# Nanobody mutations against a Copia-like N-terminal domain protein

The target was the retrotransposon Copia-like N-terminal domain-containing protein from Paxillus involutus ATCC 200175.

Target sequence: MSPSDTLRPEEILTGPNNYEIWKVRISAKLRVEKVFGVVSGTDIKPAPSTLITSSDIREWQERDEKAHGIIQIRISDSLLMKTRNEPSSKELLHGVTLVCST

Starting nanobody, numbered sequentially: EVQLQASGGGLVQAGGSLRLSCAASRSISTLYEIGWYRQAPGKQRELVASINFLDVLNYPDSVKGRFAISRDNAENTVYLQMNSLKPEDTAVYYCNTKLTSRRSFWGQGTQVTVSS

The two are predicted to dock like this:
């Protein structure tokens, strides 16, 4: 059967009970989409300089926005509301981690 | 607020090893980042090793392959294993934690002295 366009219930983070397997799944998805580095911190946002163009910064922002969206559609409405103001995908994932740890 | 205490420093001959410990006053499993920094007299404080909440490690080239950071969440302790020590590694070593990306805390340092 072809992969569903709709996420399965077990793919949505609801709390501490499914956090560990969710973390593995989200990391895999972010790697497949080539945006894990923005979340992990290995792909650092370029600082403005004579060698760094606005295009380089925008491309980083696009990767961060993609990672952010991938995470947001895989968390419950309650978690989404608690983390809606996080300014980056790395901070979003950390905010989710804090809520789901005991 | 996180209280941090670095320990394990001392005098060691070049080529030797030391293991530093950083005990935290609260759980370290969800800290945004925790790391080791050092400052030699007259120099800026510099990163030596860090580990983040996703277990991603970071080392500057000057110590890569010689130093290893690890953590023990059950003991709320972060370690720095320093091998193949050189005189230029002589410094006060500090641990630092970021509880969030915007809230950072420093511990008191521990002296490491590497004699030739």
């Amino acid at each position: 059967m072809s992969p569903s366009d709709t996420l399965r219930p077990e793919e949505i983070l609801t709390g501490p009970n499914n956090y560990e397997i969710w973390k593995v799944r989200i990391s895999a998805k972010l790697r497949v989409e080539k945006v894990f580095g923005v979340v992990s911190g290995t792909d650092i946002k370029p600082a403005p300089s004579t060698l760094i163009t606005s295009s380089d910064i925008r491309e980083w922002q696009e990767r961060d926005e993609k990672a952010h969206g991938i995470i947001q559609i895989r968390i419950s409405d309650s978690l989404l509301m608690k983390t809606r103001n996080e300014p980056s995908s790395k901070e979003l994932l950390h905010g989710v981690t804090l809520v789901c740890s005991t | 607020e996180v209280q941090l205490q670095a320990s394990g420093g001392g005098l060691v001959q070049a080529g030797g090893s030391l293991r530093l410990s950083c005990a935290a006053s609260r759980s370290i499993s969800t800290l945004y980042e925790i790391g080791w920094y050092r400052q030699a007299p007259g120099k800026q404080r510099e990163l030596v090793a860090s580990i983040n909440f996703l277990d991603v490690l970071n080392y500057p080239d000057s110590v890569k392959g010689r130093f290893a950071i690890s953590r023990d969440n059950a003991e709320n302790t972060v370690y720095l294993q320093m091998n193949s020590l050189k005189p230029e590694d002589t410094a006060v070593y500090y641990c630092n934690t970021k509880l969030t990306s915007r809230r950072s805390f420093w511990g008191q340092g521990t002296q490491v002295t590497v004699s030739s």

All structures and binding changes described here were predicted, not measured.

## L54F + R102P

In the nanobody's CDR2, L54 rested against target V39, S40 and L93, while R102 in CDR3 grazed target P87 and E91. The prediction was that binding went down. No reliable pose emerged, though phenylalanine may have been too bulky for the leucine's space.

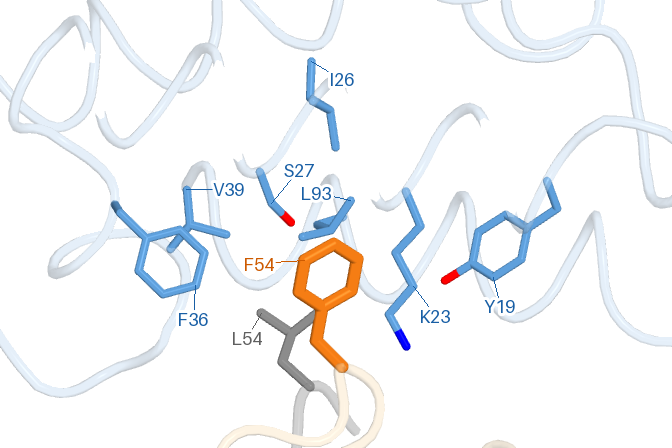
L54F is shown near target K23, V39 and L93, with the old side chain gray, the new one orange and target residues blue. Each close-up shows one of several predicted models, with close polar atoms joined by dashes; some don't hold up in repeat predictions, and the text doesn't count them.

## T30I + S101F

T30 in CDR1 touched target T97 and made a backbone hydrogen bond to target H94. Binder S101 in CDR3 hydrogen-bonded to target E91. Here the mutations sharply lowered predicted binding. The pose was uncertain, but phenylalanine lacks serine's hydroxyl and probably made a poor partner for a carboxylate.

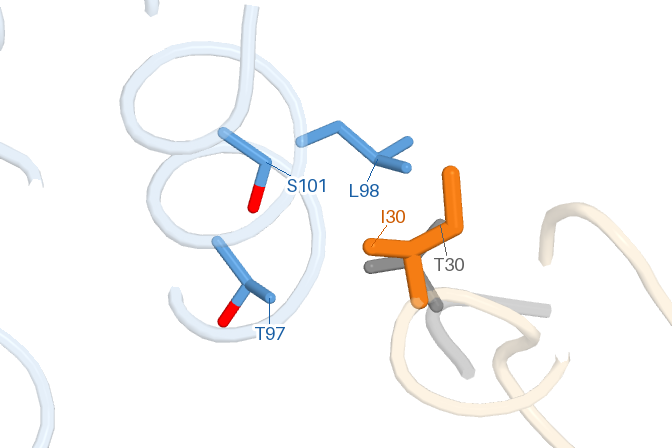
T30I is shown beside target T97, L98 and S101.

## L31D + F53T

L31 in CDR1 only brushed target H94, whereas F53 in CDR2 lay against target K90, L93, H94 and T97. In modelled binding, this candidate was severely impaired. It could not be placed confidently. Threonine presumably covered less of the helix than the ring had, although the added charge may also have mattered.

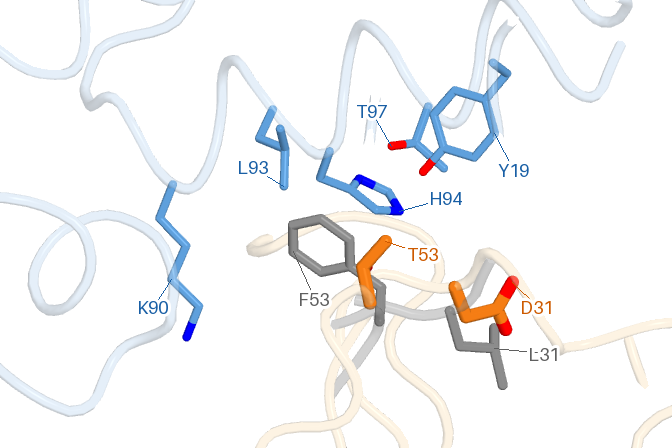
F53T and L31D appear with target K90, L93, H94 and T97.

## Y32S + L54E + L99P + S101G

Y32 in CDR1 leaned on target K90 and H94, its backbone bonding to the latter, and L99 in CDR3 skimmed H94. Binder L54 met the target's V39/L93 patch, and binder S101 bonded to E91. By the model's reckoning, this was a far weaker binder than the baseline. No dependable pose resulted. Removing a ring and putting charge against hydrophobic residues were both plausible costs.

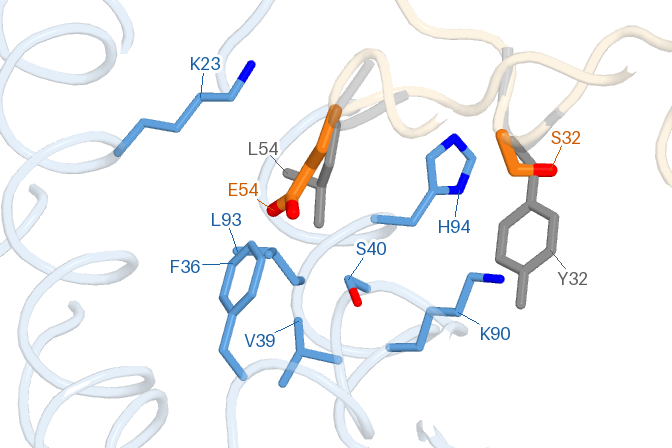
L54E and Y32S are laid onto the earlier design's pose, near target V39, K90, L93 and H94.

## Y32Q + L54T + L99F + R102E

Binder Y32 had covered target K90 and H94, and L54 had met V39, S40 and L93. Binder L99 and R102 were peripheral. The computed call was a steep drop in binding. Without a trustworthy pose the cause stayed open, but polar replacements at 32 and 54 may have sacrificed packing.

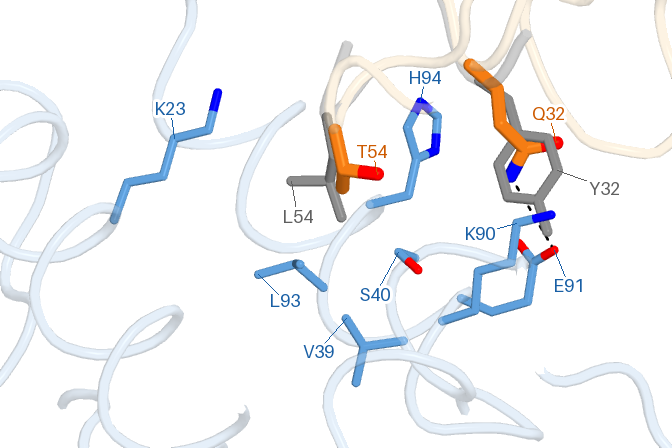
L54T and Y32Q appear among target V39, S40, K90 and H94.

## Y32F + L99F

This candidate removed the hydroxyl from binder Y32, beside target K90 and H94, and enlarged L99, at the edge of H94. The pair lowered predicted binding. The placement was unreliable, so a missing polar group could not be distinguished from crowding by the added ring.

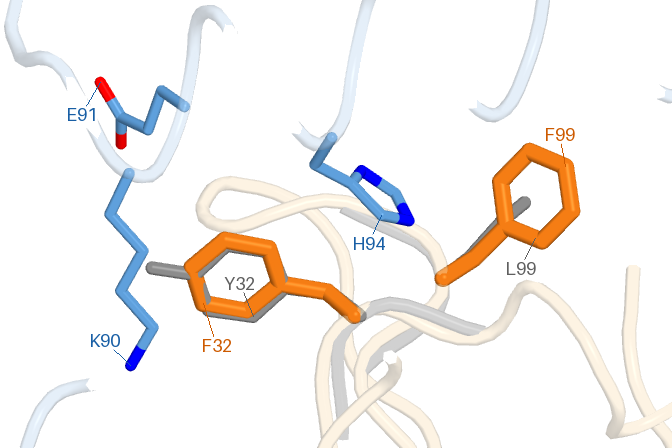
Y32F and L99F are shown with target K90, E91 and H94.

## T30P + R102Y

Binder T30 touched target T97 and bonded through its backbone to H94, while R102 scarcely reached target P87 and E91. Binding-wise, the candidate was predicted to be badly impaired, and no convincing pose was found. Proline restricts the backbone and lacks an amide hydrogen, so it may have distorted the CDR1 segment facing H94.

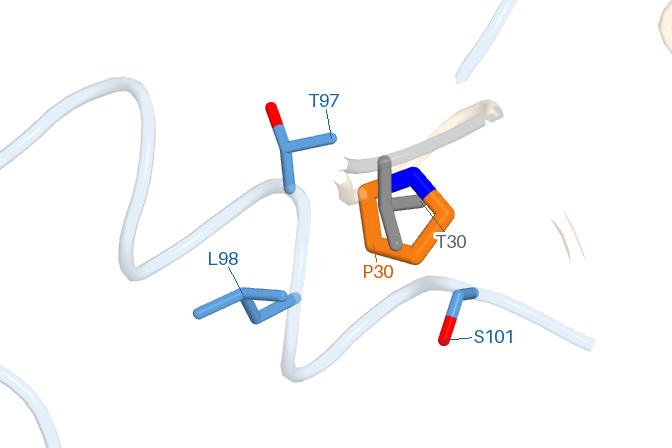
T30P appears near target T97, L98 and S101.

## T30N + V56T

The baseline was still the starting nanobody, with T30 against target H94 and T97, and V56 in CDR2 against target S40. The model rated this candidate a stronger binder, and both mutations were carried forward.

N30 kept the old contacts and added a hydrogen bond to target S101. T56, shaped like valine but bearing a hydroxyl, bonded to the backbone of target S40. Binder Y32 also gained contact with target E91, while F53 lost T97. Either new hydrogen bond could have explained the gain.

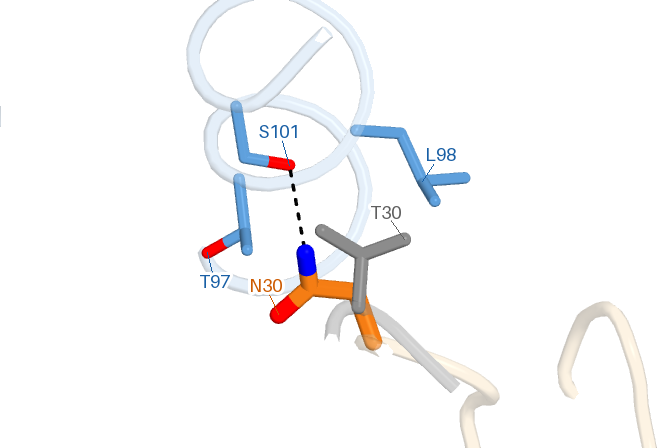
T30N is shown alongside target T97, L98 and S101.

## F53Y + T56L

In the new baseline, F53 covered target K90, L93 and H94, and T56 bonded to the target's S40 backbone. The prediction put binding far down, with no settled pose. Leucine could not supply threonine's hydrogen bond, and tyrosine's hydroxyl may have fitted poorly against the helix.

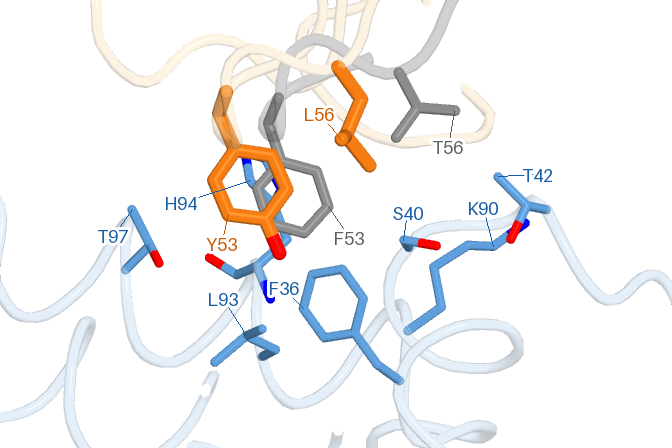
F53Y and T56L appear with target S40, K90, L93 and H94.

## L54F + S101L

Binder L54 sat against target V39, S40 and L93, and binder S101 bonded to target E91. Here the mutations greatly reduced expected binding. The geometry was unresolved, but crowding at 54 and a nonpolar group facing glutamate were both reasonable suspects.

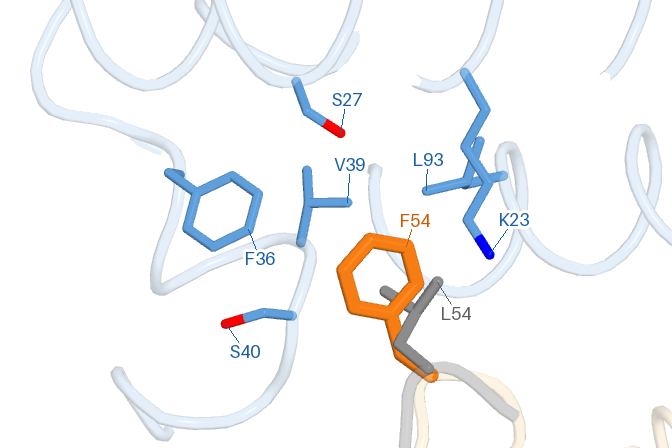
L54F is shown among target F36, V39, S40 and L93.

## L31D + S101R

Binder L31 lightly touched target H94, and binder S101 hydrogen-bonded to target E91. Modelled binding was essentially unchanged, and neither mutation was kept. D31 remained marginal, while R101 formed a salt bridge with E91. One favorable polar interaction had apparently replaced another. The tolerance of D31 also suggested that F53T had been the larger problem in L31D + F53T.

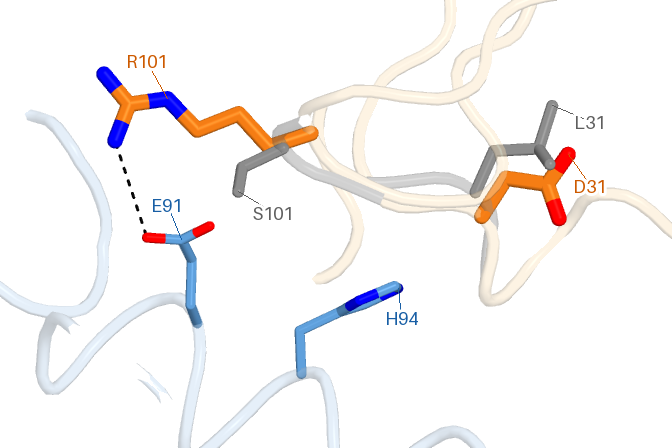
S101R and L31D appear beside target E91 and H94.

## L54F + S101P

The mutations again replaced binder L54, on the target's V39/L93 patch, and binder S101, the partner of target E91. The model judged this a much weaker binder than the baseline and gave no firm pose. Besides any crowding from phenylalanine, proline removed a hydroxyl and may have bent CDR3.

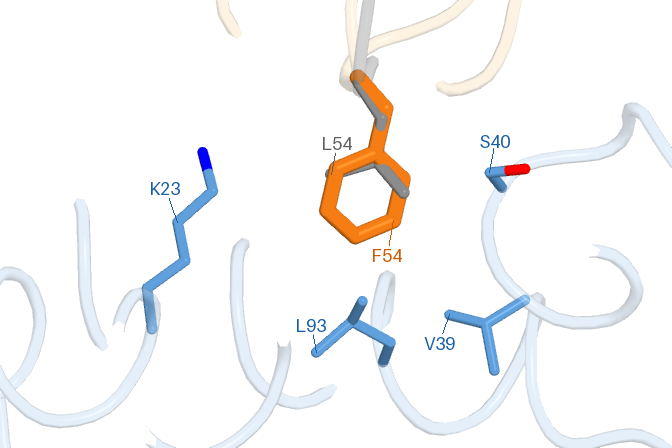
L54F is overlaid on the earlier design's pose, near target V39, S40 and L93.

## L31A + L99P

Binder L31 and L99 each made only glancing contact with target H94. The computed call was that binding went up, and this candidate became the baseline. A31 and P99 still only grazed H94, so the contacts did not explain the gain. Less peripheral bulk or a stiffer CDR3 may have helped.

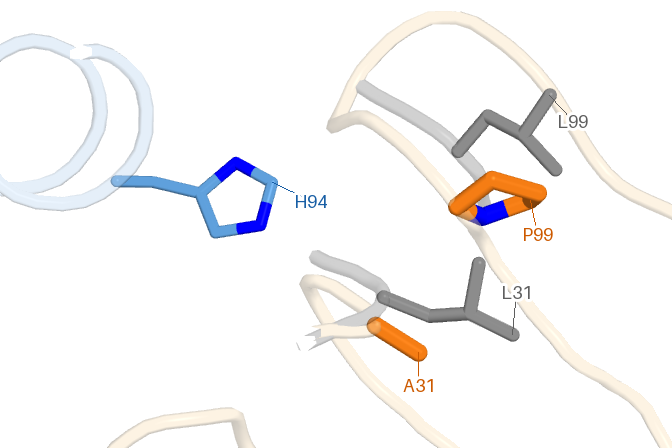
L31A and L99P are shown with target H94.

## N30V + Y32S

Binder N30 touched target T97 and bonded to target S101, while Y32 spanned target K90, E91 and H94. Here the pair cut predicted binding heavily.

Both backbone bonds to H94 survived. V30 nestled against target T97, L98 and S101 but lost the side-chain hydrogen bond. S32 reached only H94, and binder F53 lost K90. The added packing at 30 seemingly could not offset those losses.

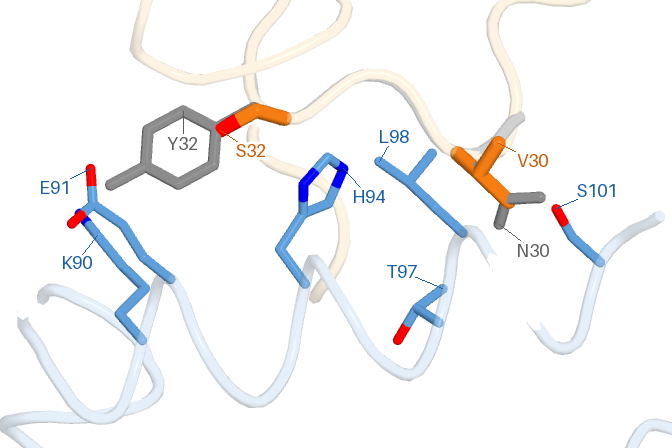
N30V and Y32S appear along target K90, H94, T97 and S101.

## A31S + I34L + L57K + N58L

Binder A31 brushed target H94, while I34 in CDR1 and L57 and N58 in CDR2 had no persistent target contact. Predicted binding improved, and all four mutations entered the baseline.

S31 stayed marginal, L34 and K57 made no steady contact, and L58 just reached target G41 and I44. Such light contacts explained little. An indirect effect on loop shape was possible, but no single mutation could be credited.

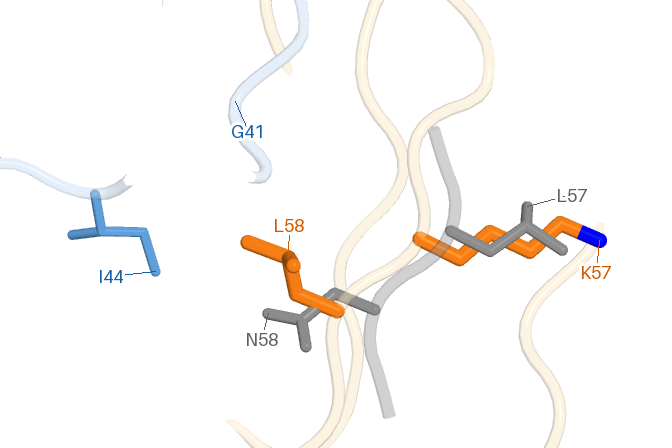
N58L and L57K are shown with target G41 and I44.

## L54T + S101R

Binder L54 now rested on target V39 and L93, and binder S101 still bonded to E91. By the model's estimate, this candidate bound far more weakly than the baseline. It had no reliable pose. Since R101 had been tolerated in another combination, the shorter, more polar T54 was the likelier cause.

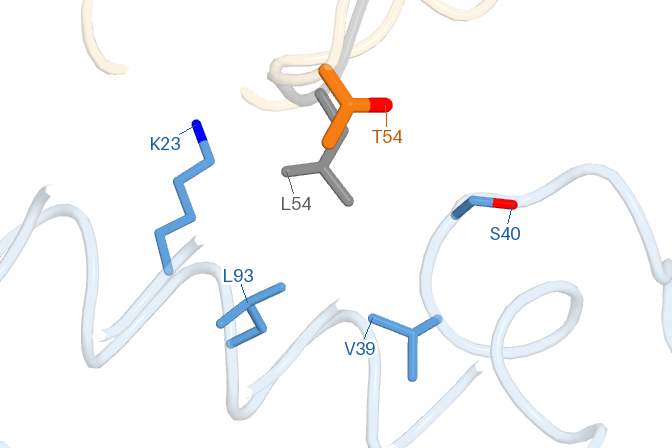
L54T is laid onto the earlier design's pose, beside target V39, S40 and L93.

## N30S + Y32F + F53W + P99L

Binder N30 bonded to target H94 and S101, Y32 and F53 covered the target helix around K90 and H94, and P99 skimmed H94. The prediction was a large fall in binding.

F32 and W53 kept their predecessors' contacts, and L99 stayed peripheral. However, S30 lost the bond to target S101, and the unmutated binder L54 lost V39 and L93. The larger tryptophan may have pushed its neighbor off that patch.

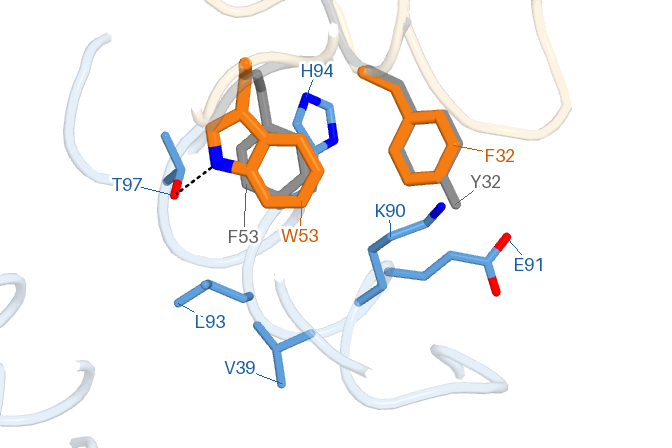
F53W and Y32F appear with target V39, K90, L93 and H94.

## F53Y + T56S + L58P + S101A

Binder F53 lay on target K90, L93 and H94, and L58 grazed G41 and I44. Binder T56 and S101 bonded to target S40 and E91, respectively. These mutations strongly lowered modelled binding and left the pose uncertain. Alanine's missing hydroxyl, tyrosine's extra one and proline's backbone constraint could all have contributed.

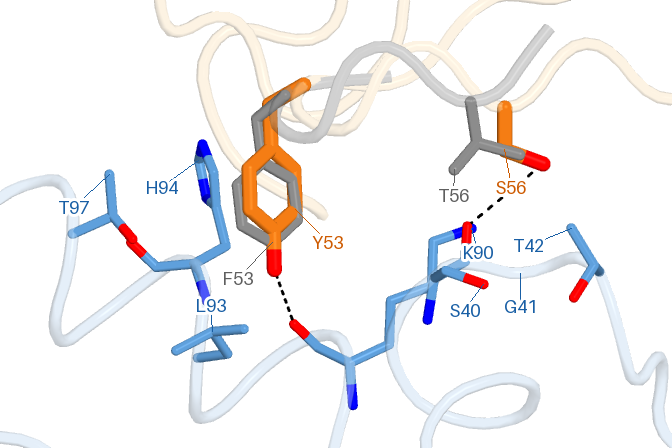
F53Y and T56S are shown near target S40, K90, L93 and H94.

## T30N + L31S + I34L + V56T + L57K + N58L + L99P

The best design overall combined these mutations: EVQLQASGGGLVQAGGSLRLSCAASRSISNSYELGWYRQAPGKQRELVASINFLDTKLYPDSVKGRFAISRDNAENTVYLQMNSLKPEDTAVYYCNTKPTSRRSFWGQGTQVTVSS

It was predicted to bind far better than the starting nanobody. Its confidently modelled interface also included a salt bridge from binder R102 to target E86.

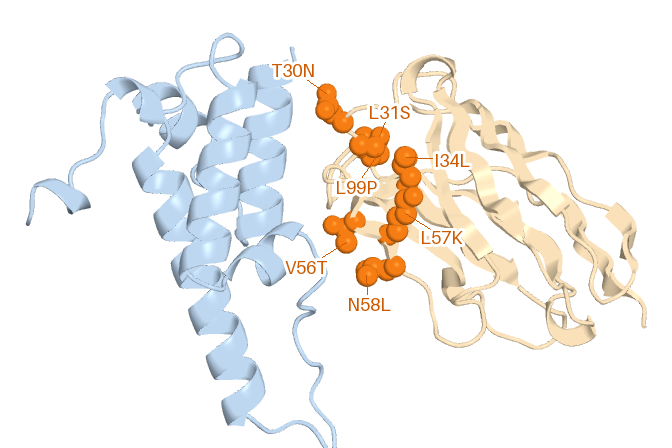
The final complex is shown with the target pale blue, the binder pale orange and side chains that differ from the start as orange spheres.

## What the predictions favored

The predictions favored the binder's aromatic Y32 and F53 against the target helix around K90 and H94, with a medium-sized aliphatic L54 on target V39 and L93. Every candidate altering any of these three lost ground, even with similar side chains, although each carried other mutations too.

Around that core, polar partners were preferred: binder N30 for target S101, binder N52 and T56 for the target's S40 backbone, and binder R102 for target E86. Binder position 101 accommodated serine or arginine, both able to bond to target E91. At the margins, a small residue at 31, proline at 99 and the L34/K57/L58 group accompanied gains without individual credit.

The predictions argued against resizing or adding polarity to binder positions 53 and 54, removing the ring at 32, and placing nonpolar residues or proline at 30 or 101.